A nanobody against an SLH domain-containing protein from Bacillus cereus

The starting design was a nanobody (VHH) that lay against the helices and a loop of an SLH domain-containing protein from Bacillus cereus, using its three CDRs and part of its framework. All structures and binding outcomes here came from computation, and none was measured.

Target sequence: MGDEHGNFRPKATLTRTEMAQVLTNAFDLQAKGSHTFNDVSANSWAKNAISAIQTNGITAGIGDNKFGPSMKVKREQYAQFLYKAILHDMEQGQQ

Starting design, numbered sequentially rather than by an antibody scheme: QVQLVESGGGLVQPGGSLRLSCAASGFTIGDAIINWYRQVPGQGLEWVTSIFLDGDIDYADSVKGRFTVSRDNPKSTVSLQMNSLKPEDTGVYYCMALDFSRPVTFHWGQGTQVTVSS

The binder's framework residues Tyr37, Leu45, Trp47 and Trp108 covered a helical, largely hydrophobic patch formed by the target's Ala79, Leu82, Tyr83 and Ile86. CDR1 and CDR2 gathered around the target's Tyr78 and reached Arg75 and the stretch from Arg9 to Ala12. CDR3 ran from the target's Asn7 across to Val22, Asn25, Ala26 and Phe27. Below, substituted residues always belong to the binder, and the partners they touch belong to the target.

The first mutant changed Val104 to Ser and Thr105 to Glu in CDR3. Val104 had packed on the target's Asn25 and Ala26, while Thr105 only grazed Ala26. Carrying both, the nanobody was predicted to bind more weakly than the starting design. It had no reliable pose. The smaller serine may have given up useful packing, but the glutamate could also have been responsible.

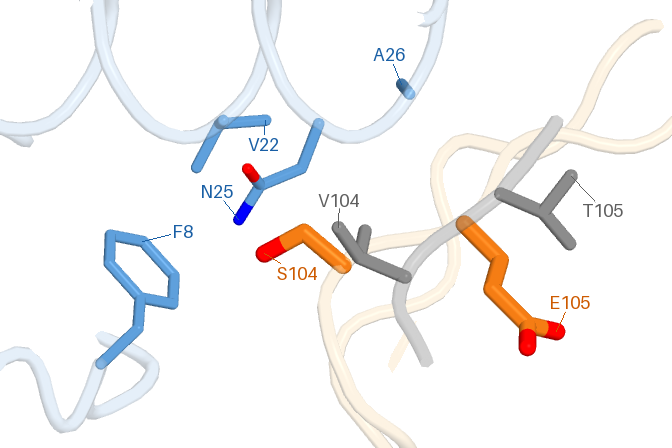
Val104 to Ser and Thr105 to Glu near the target's Val22, Asn25 and Ala26, with old side chains gray, new ones orange and target residues blue. Dashes in these pictures mark polar contacts in a single prediction; the discussion ignores those that don't recur across predictions.

The next mutant paired Tyr59 to Thr in CDR2 with Phe106 to Leu in CDR3. Tyr59 had no lasting contact, and Phe106 rested on the target's Ala26 and Phe27. Compared with the starting design, the pair gave looser predicted binding. Its placement was uncertain. Leucine may not replace a flat ring against Phe27, though the substitutions were not separated.

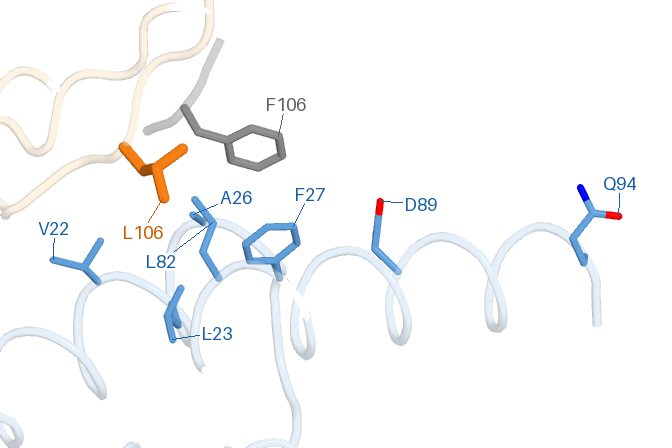
Phe106 to Leu, with the target's Ala26, Phe27 and Leu82.

Asp54 to Pro in CDR2 came with Phe106 to Val. Asp54 had lain against the target's Lys11 and Ala12, and Phe106 against Ala26 and Phe27. The short version: worse predicted binding. No dependable complex emerged. Proline removes a charge and constrains the backbone, and valine has less reach than phenylalanine, so either could have mattered.

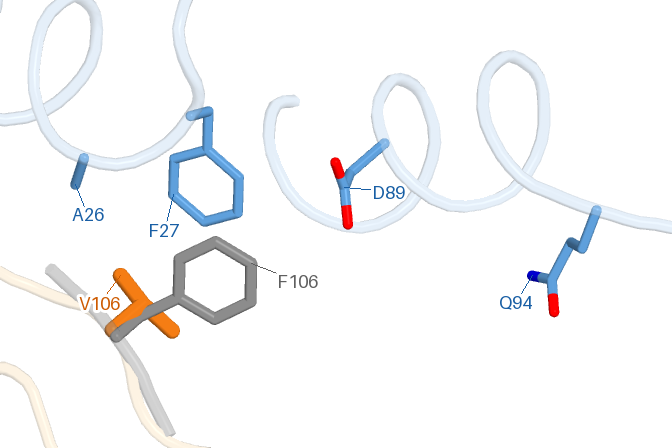
Phe106 to Val, with the target's Ala26 and Phe27.

Leu53 to Pro and Asp54 to Gly altered neighbors in CDR2 that had touched the target's Pro10, and its Lys11 and Ala12, respectively. With these, the nanobody was expected to be a weaker binder than the starting design. The model could not place it with confidence. Losing an acid beside a basic part of the target was one plausible cause, and a reshaped turn was another.

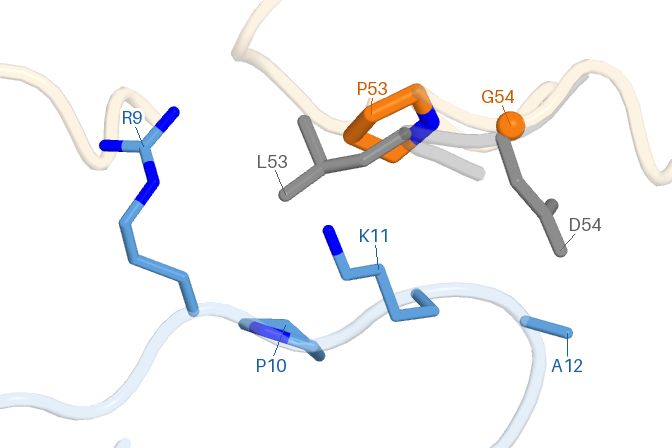
Leu53 to Pro and Asp54 to Gly, laid onto the earlier design's pose beside the target's Pro10, Lys11 and Ala12.

Val104 to Phe, made alone, put a ring where valine had met the target's Asn25 and Ala26. Set against the starting design, it produced looser computed binding. The pose was unresolved, perhaps because a rigid, bulky ring fitted poorly against this partly polar helix surface.

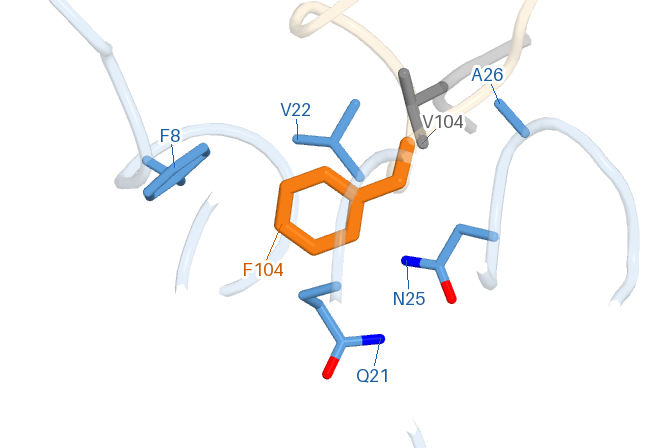
Val104 to Phe, with the target's Val22, Asn25 and Ala26.

Asp31 to Ile replaced a CDR1 residue that had formed a salt bridge with the target's Arg9. In short, binding was expected to worsen. No trustworthy arrangement was found. A branched hydrocarbon may have been a poor substitute for a polar group so close to an arginine.

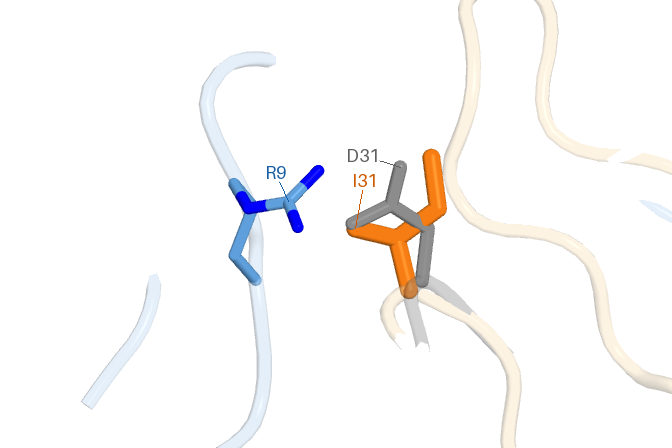
Asp31 to Ile, laid onto the earlier design's pose beside the target's Arg9.

Phe106 to Lys exchanged the ring on the target's Ala26 and Phe27 for a flexible, charged chain. Carrying it, the nanobody was predicted to bind more weakly than the starting design. Its position on the target was unclear. Together with the leucine and valine mutants, this suggested that the hydrophobic site favored an aromatic ring.

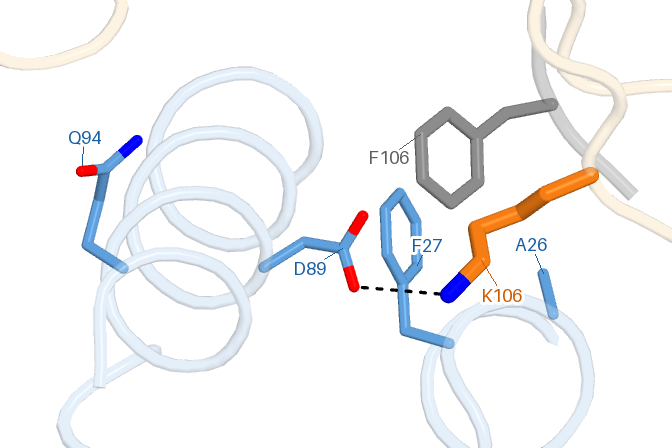
Phe106 to Lys, with the target's Ala26, Phe27 and Asp89.

Leu98 to Phe enlarged a CDR3 residue that had only brushed the target's Val22, Ala26 and Tyr78. Relative to the starting design, it gave looser predicted binding. There was no convincing pose. Light contact need not mean spare room, and the ring may have crowded the space between the helices.

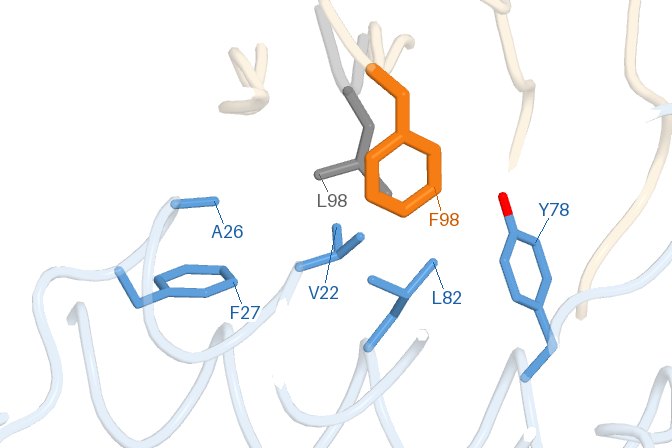
Leu98 to Phe, among the target's Val22, Ala26, Tyr78 and Leu82.

Asp56 to Trp in CDR2 was combined with Val104 to Met. Asp56 had no consistent partner, and Val104 sat on the target's Asn25 and Ala26. The computed verdict was worse binding. The complex was too uncertain to show which of the larger, more hydrophobic side chains was responsible.

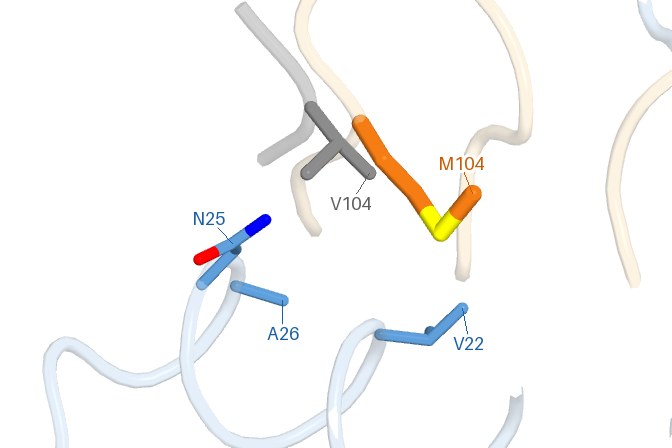
Val104 to Met, with the target's Val22, Asn25 and Ala26.

Asp56 to Ser put a small, neutral side chain at that same unengaged position. With it, the nanobody was modelled as a stronger binder than the starting design. Ser56 hydrogen-bonded to the target's Arg75, which suggested that a short hydroxyl was better placed there than the carboxylate. Elsewhere, the binder's Met96 shifted from Leu82 to Ile86, Phe106 left Ala26 and gained Leu82 and Ile86, and Trp108 lost Ile86. This became the best design so far.

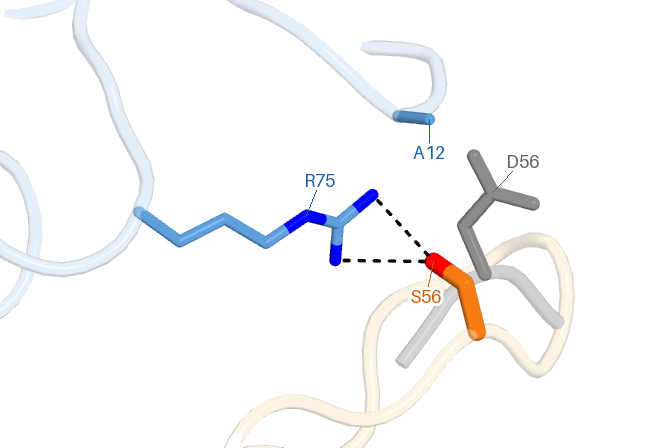
Asp56 to Ser, with the target's Ala12 and Arg75.

On that background, Asp31 to Gln was joined by Asp58 to Val in CDR2. Asp31 still paired with the target's Arg9, and Asp58 packed on Arg75. Compared with the best design so far, they produced tighter predicted binding. Gln31 had no steady contact, so the salt bridge was dispensable in this combination. Val58 packed on both Arg75 and Glu76, and removing an acid near Glu76 may have eased repulsion, although neither substitution was tested alone. The binder's Arg102 also gained a hydrogen bond to Asn7, and Phe106 returned to Ala26. Both substitutions were kept.

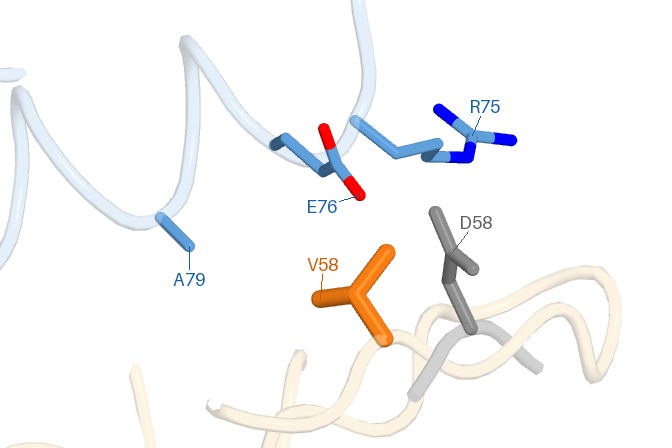
Asp58 to Val, with the target's Arg75, Glu76 and Ala79.

Phe100 to Gln replaced a CDR3 ring that had packed on the target's Pro10 and Val22. The short version: better predicted binding. Gln100 packed on Tyr78 and hydrogen-bonded to it, suggesting that a polar partner for the tyrosine was worth more than the ring's packing. The binder's Leu98 took over Leu82 from Met96, and Arg102 lost its bond to Asn7. Gln100 was carried forward.

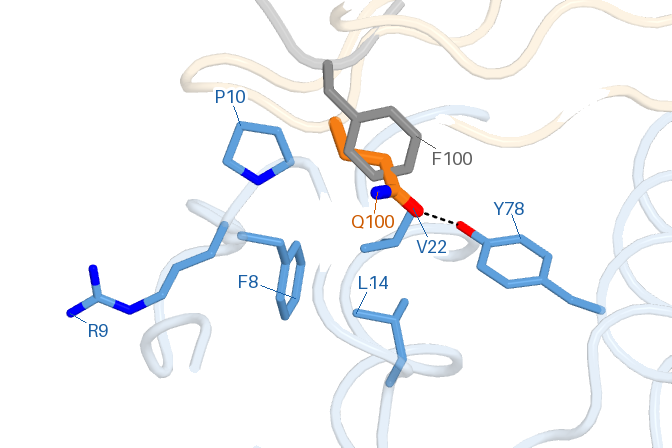
Phe100 to Gln, with the target's Pro10, Val22 and Tyr78.

Phe52 to Trp and Ser56 to Lys were made together in CDR2. Phe52 had packed on the target's Arg75 and Tyr78, and Ser56 had hydrogen-bonded to Arg75. Carrying both, the nanobody was predicted to bind far more weakly than the best design so far. Trp52 kept the same partners, while Lys56 lay against Arg75 without the hydrogen bond. Adjacent positive charges were a likely cost, though the larger ring may have contributed.

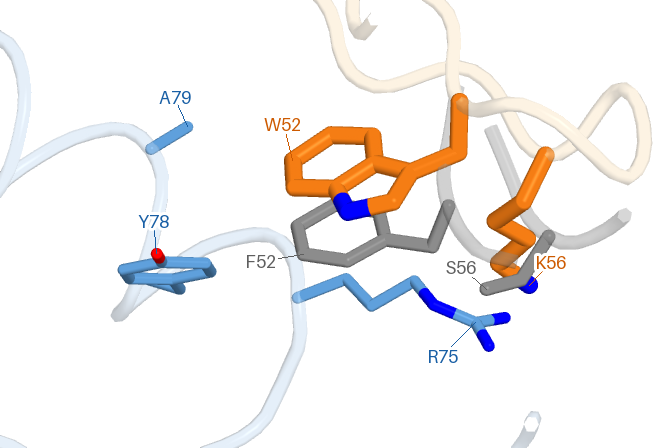
Phe52 to Trp and Ser56 to Lys, with the target's Arg75 and Tyr78.

Leu98 to Ile moved the branch point of a side chain that now packed on the target's Tyr78 and Leu82. Against the best design so far, it produced much looser computed binding. The nanobody no longer had a credible pose. Since phenylalanine had also fared poorly, the site seemed to select for leucine's shape as well as its hydrophobicity.

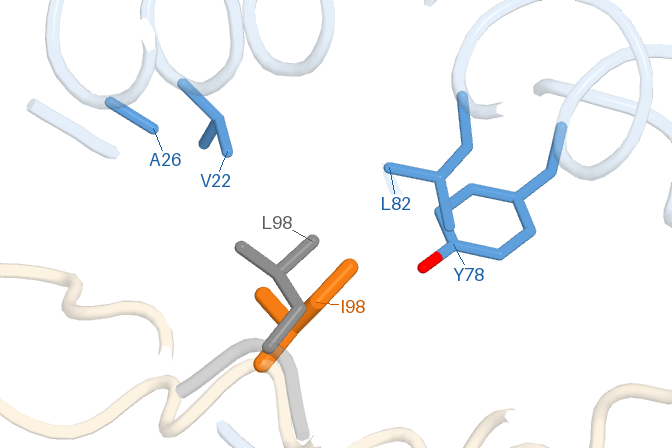
Leu98 to Ile, with the target's Tyr78 and Leu82.

Leu53 to Met came with Arg102 to Tyr in CDR3. Leu53 had rested on the target's Pro10 and Lys11, and Arg102 scarcely reached Asn7. In brief, binding was expected to stay about the same. Met53 kept only Pro10, and Tyr102 found no stable partner. Both positions appeared to tolerate some variation, and neither substitution was kept.

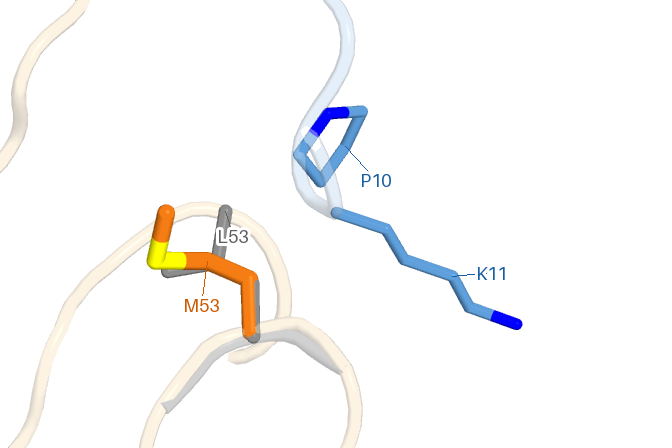
Leu53 to Met, with the target's Pro10 and Lys11.

Asn35 to Lys in CDR1 was paired with Leu53 to Phe. Asn35 by now just skimmed the target's Leu82, while Leu53 lay on Pro10 and Lys11. With this pair, the nanobody was predicted to be a far weaker binder than the best design so far. It could not be positioned reliably. Burying a charge near Leu82 could explain that, but so could a ring crowding the target's loop.

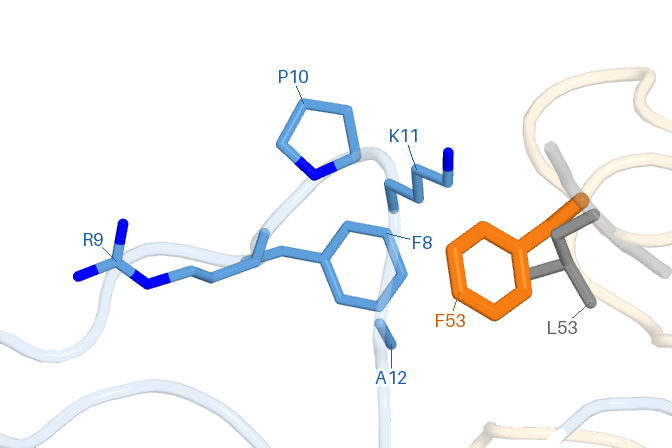
Leu53 to Phe, with the target's Pro10, Lys11 and Ala12.

Asp54 to Tyr replaced an acid that had come to form a salt bridge with the target's Arg75. Compared with the best design so far, it gave much looser predicted binding. No clear binding mode remained. Like the mutants containing proline or glycine here, it pointed to a need for a small acid near Lys11 and Arg75.

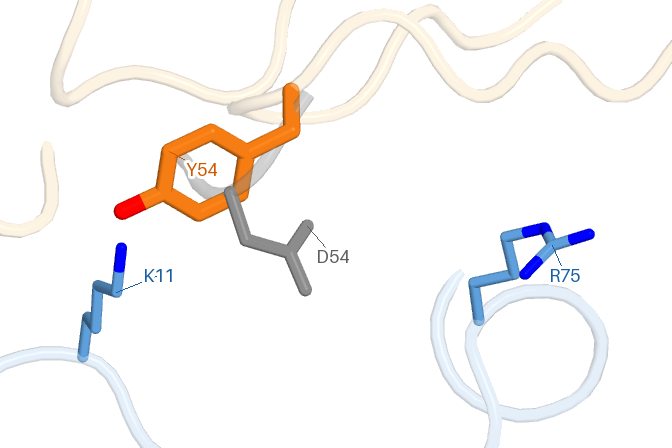
Asp54 to Tyr, with the target's Lys11 and Arg75.

Leu53 to Pro was combined with Val104 to Glu. Leu53 had touched the target's Pro10 and Lys11, and Val104 now sat on Val22 and Ala26. The short version: better computed binding. Pro53 kept both contacts, and Glu104 packed on Val22, Asn25 and Ala26 while hydrogen-bonding to Asn25. The binder's Gln31 also gained Pro10, and Gln100 and Ser101 gained Phe8. Glutamate may offer both reach and a polar tip, which serine, phenylalanine and methionine did not, and proline may have steadied a turn that this time retained Asp54. The credit could not be divided, and both were kept.

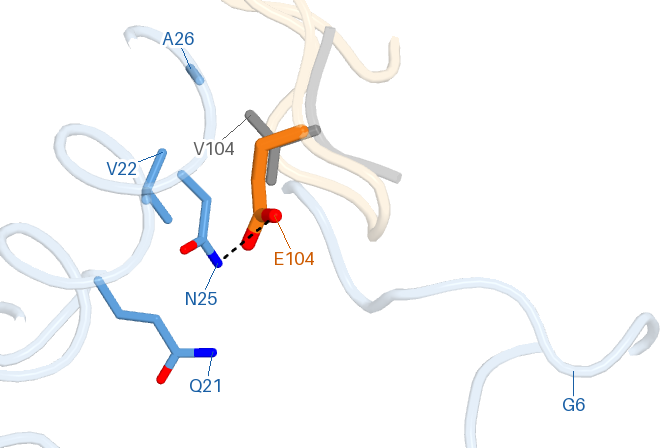
Val104 to Glu, with the target's Val22, Asn25 and Ala26.

That mutant was the best overall, with a confidently modelled interface and far better predicted binding than the start. It carried Asp31 to Gln, Leu53 to Pro, Asp56 to Ser, Asp58 to Val, Phe100 to Gln and Val104 to Glu.

Final design: QVQLVESGGGLVQPGGSLRLSCAASGFTIGQAIINWYRQVPGQGLEWVTSIFPDGSIVYADSVKGRFTVSRDNPKSTVSLQMNSLKPEDTGVYYCMALDQSRPETFHWGQGTQVTVSS

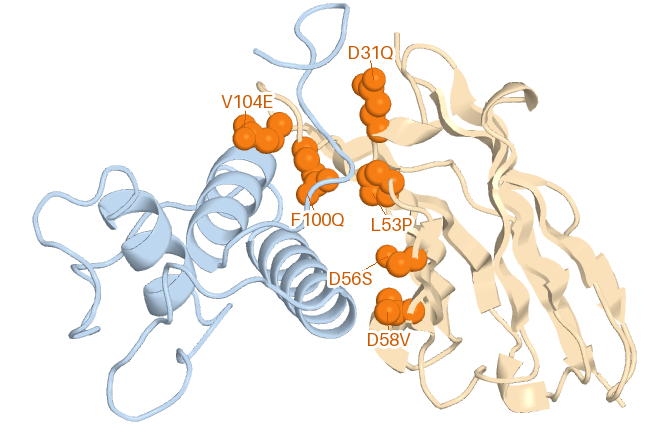
The whole final complex, with the target pale blue, the binder pale orange and side chains that differ from the start as orange spheres.

The predictions favored a hydrophobic core with well-placed polar partners around it. The binder's Tyr37, Leu45, Trp47, Met96 and Trp108, never varied, covered the target's Ala79, Tyr83, Ile86 and Met90. Leucine at binder position 98 suited the target's Tyr78 and Leu82, and phenylalanine at 106 suited Ala26 and Phe27. The target's Tyr78 favored a hydrogen bond from glutamine at 100, and its Arg75 favored aspartate at 54 and serine at 56, with Phe52 alongside. With less certainty, because they arrived in pairs, the models also favored the binder's Val58 near Glu76, Glu104 near Asn25, and Gln31 and Pro53 by Pro10.

The predictions argued against reshaping the binder's Leu98, removing the ring at 106 or the acid at 54, and placing isoleucine at 31 or phenylalanine at 104. Lysine at 35 or 56 and tryptophan at 52 or 56 appeared only in pairs predicted to bind worse, and remained suspect.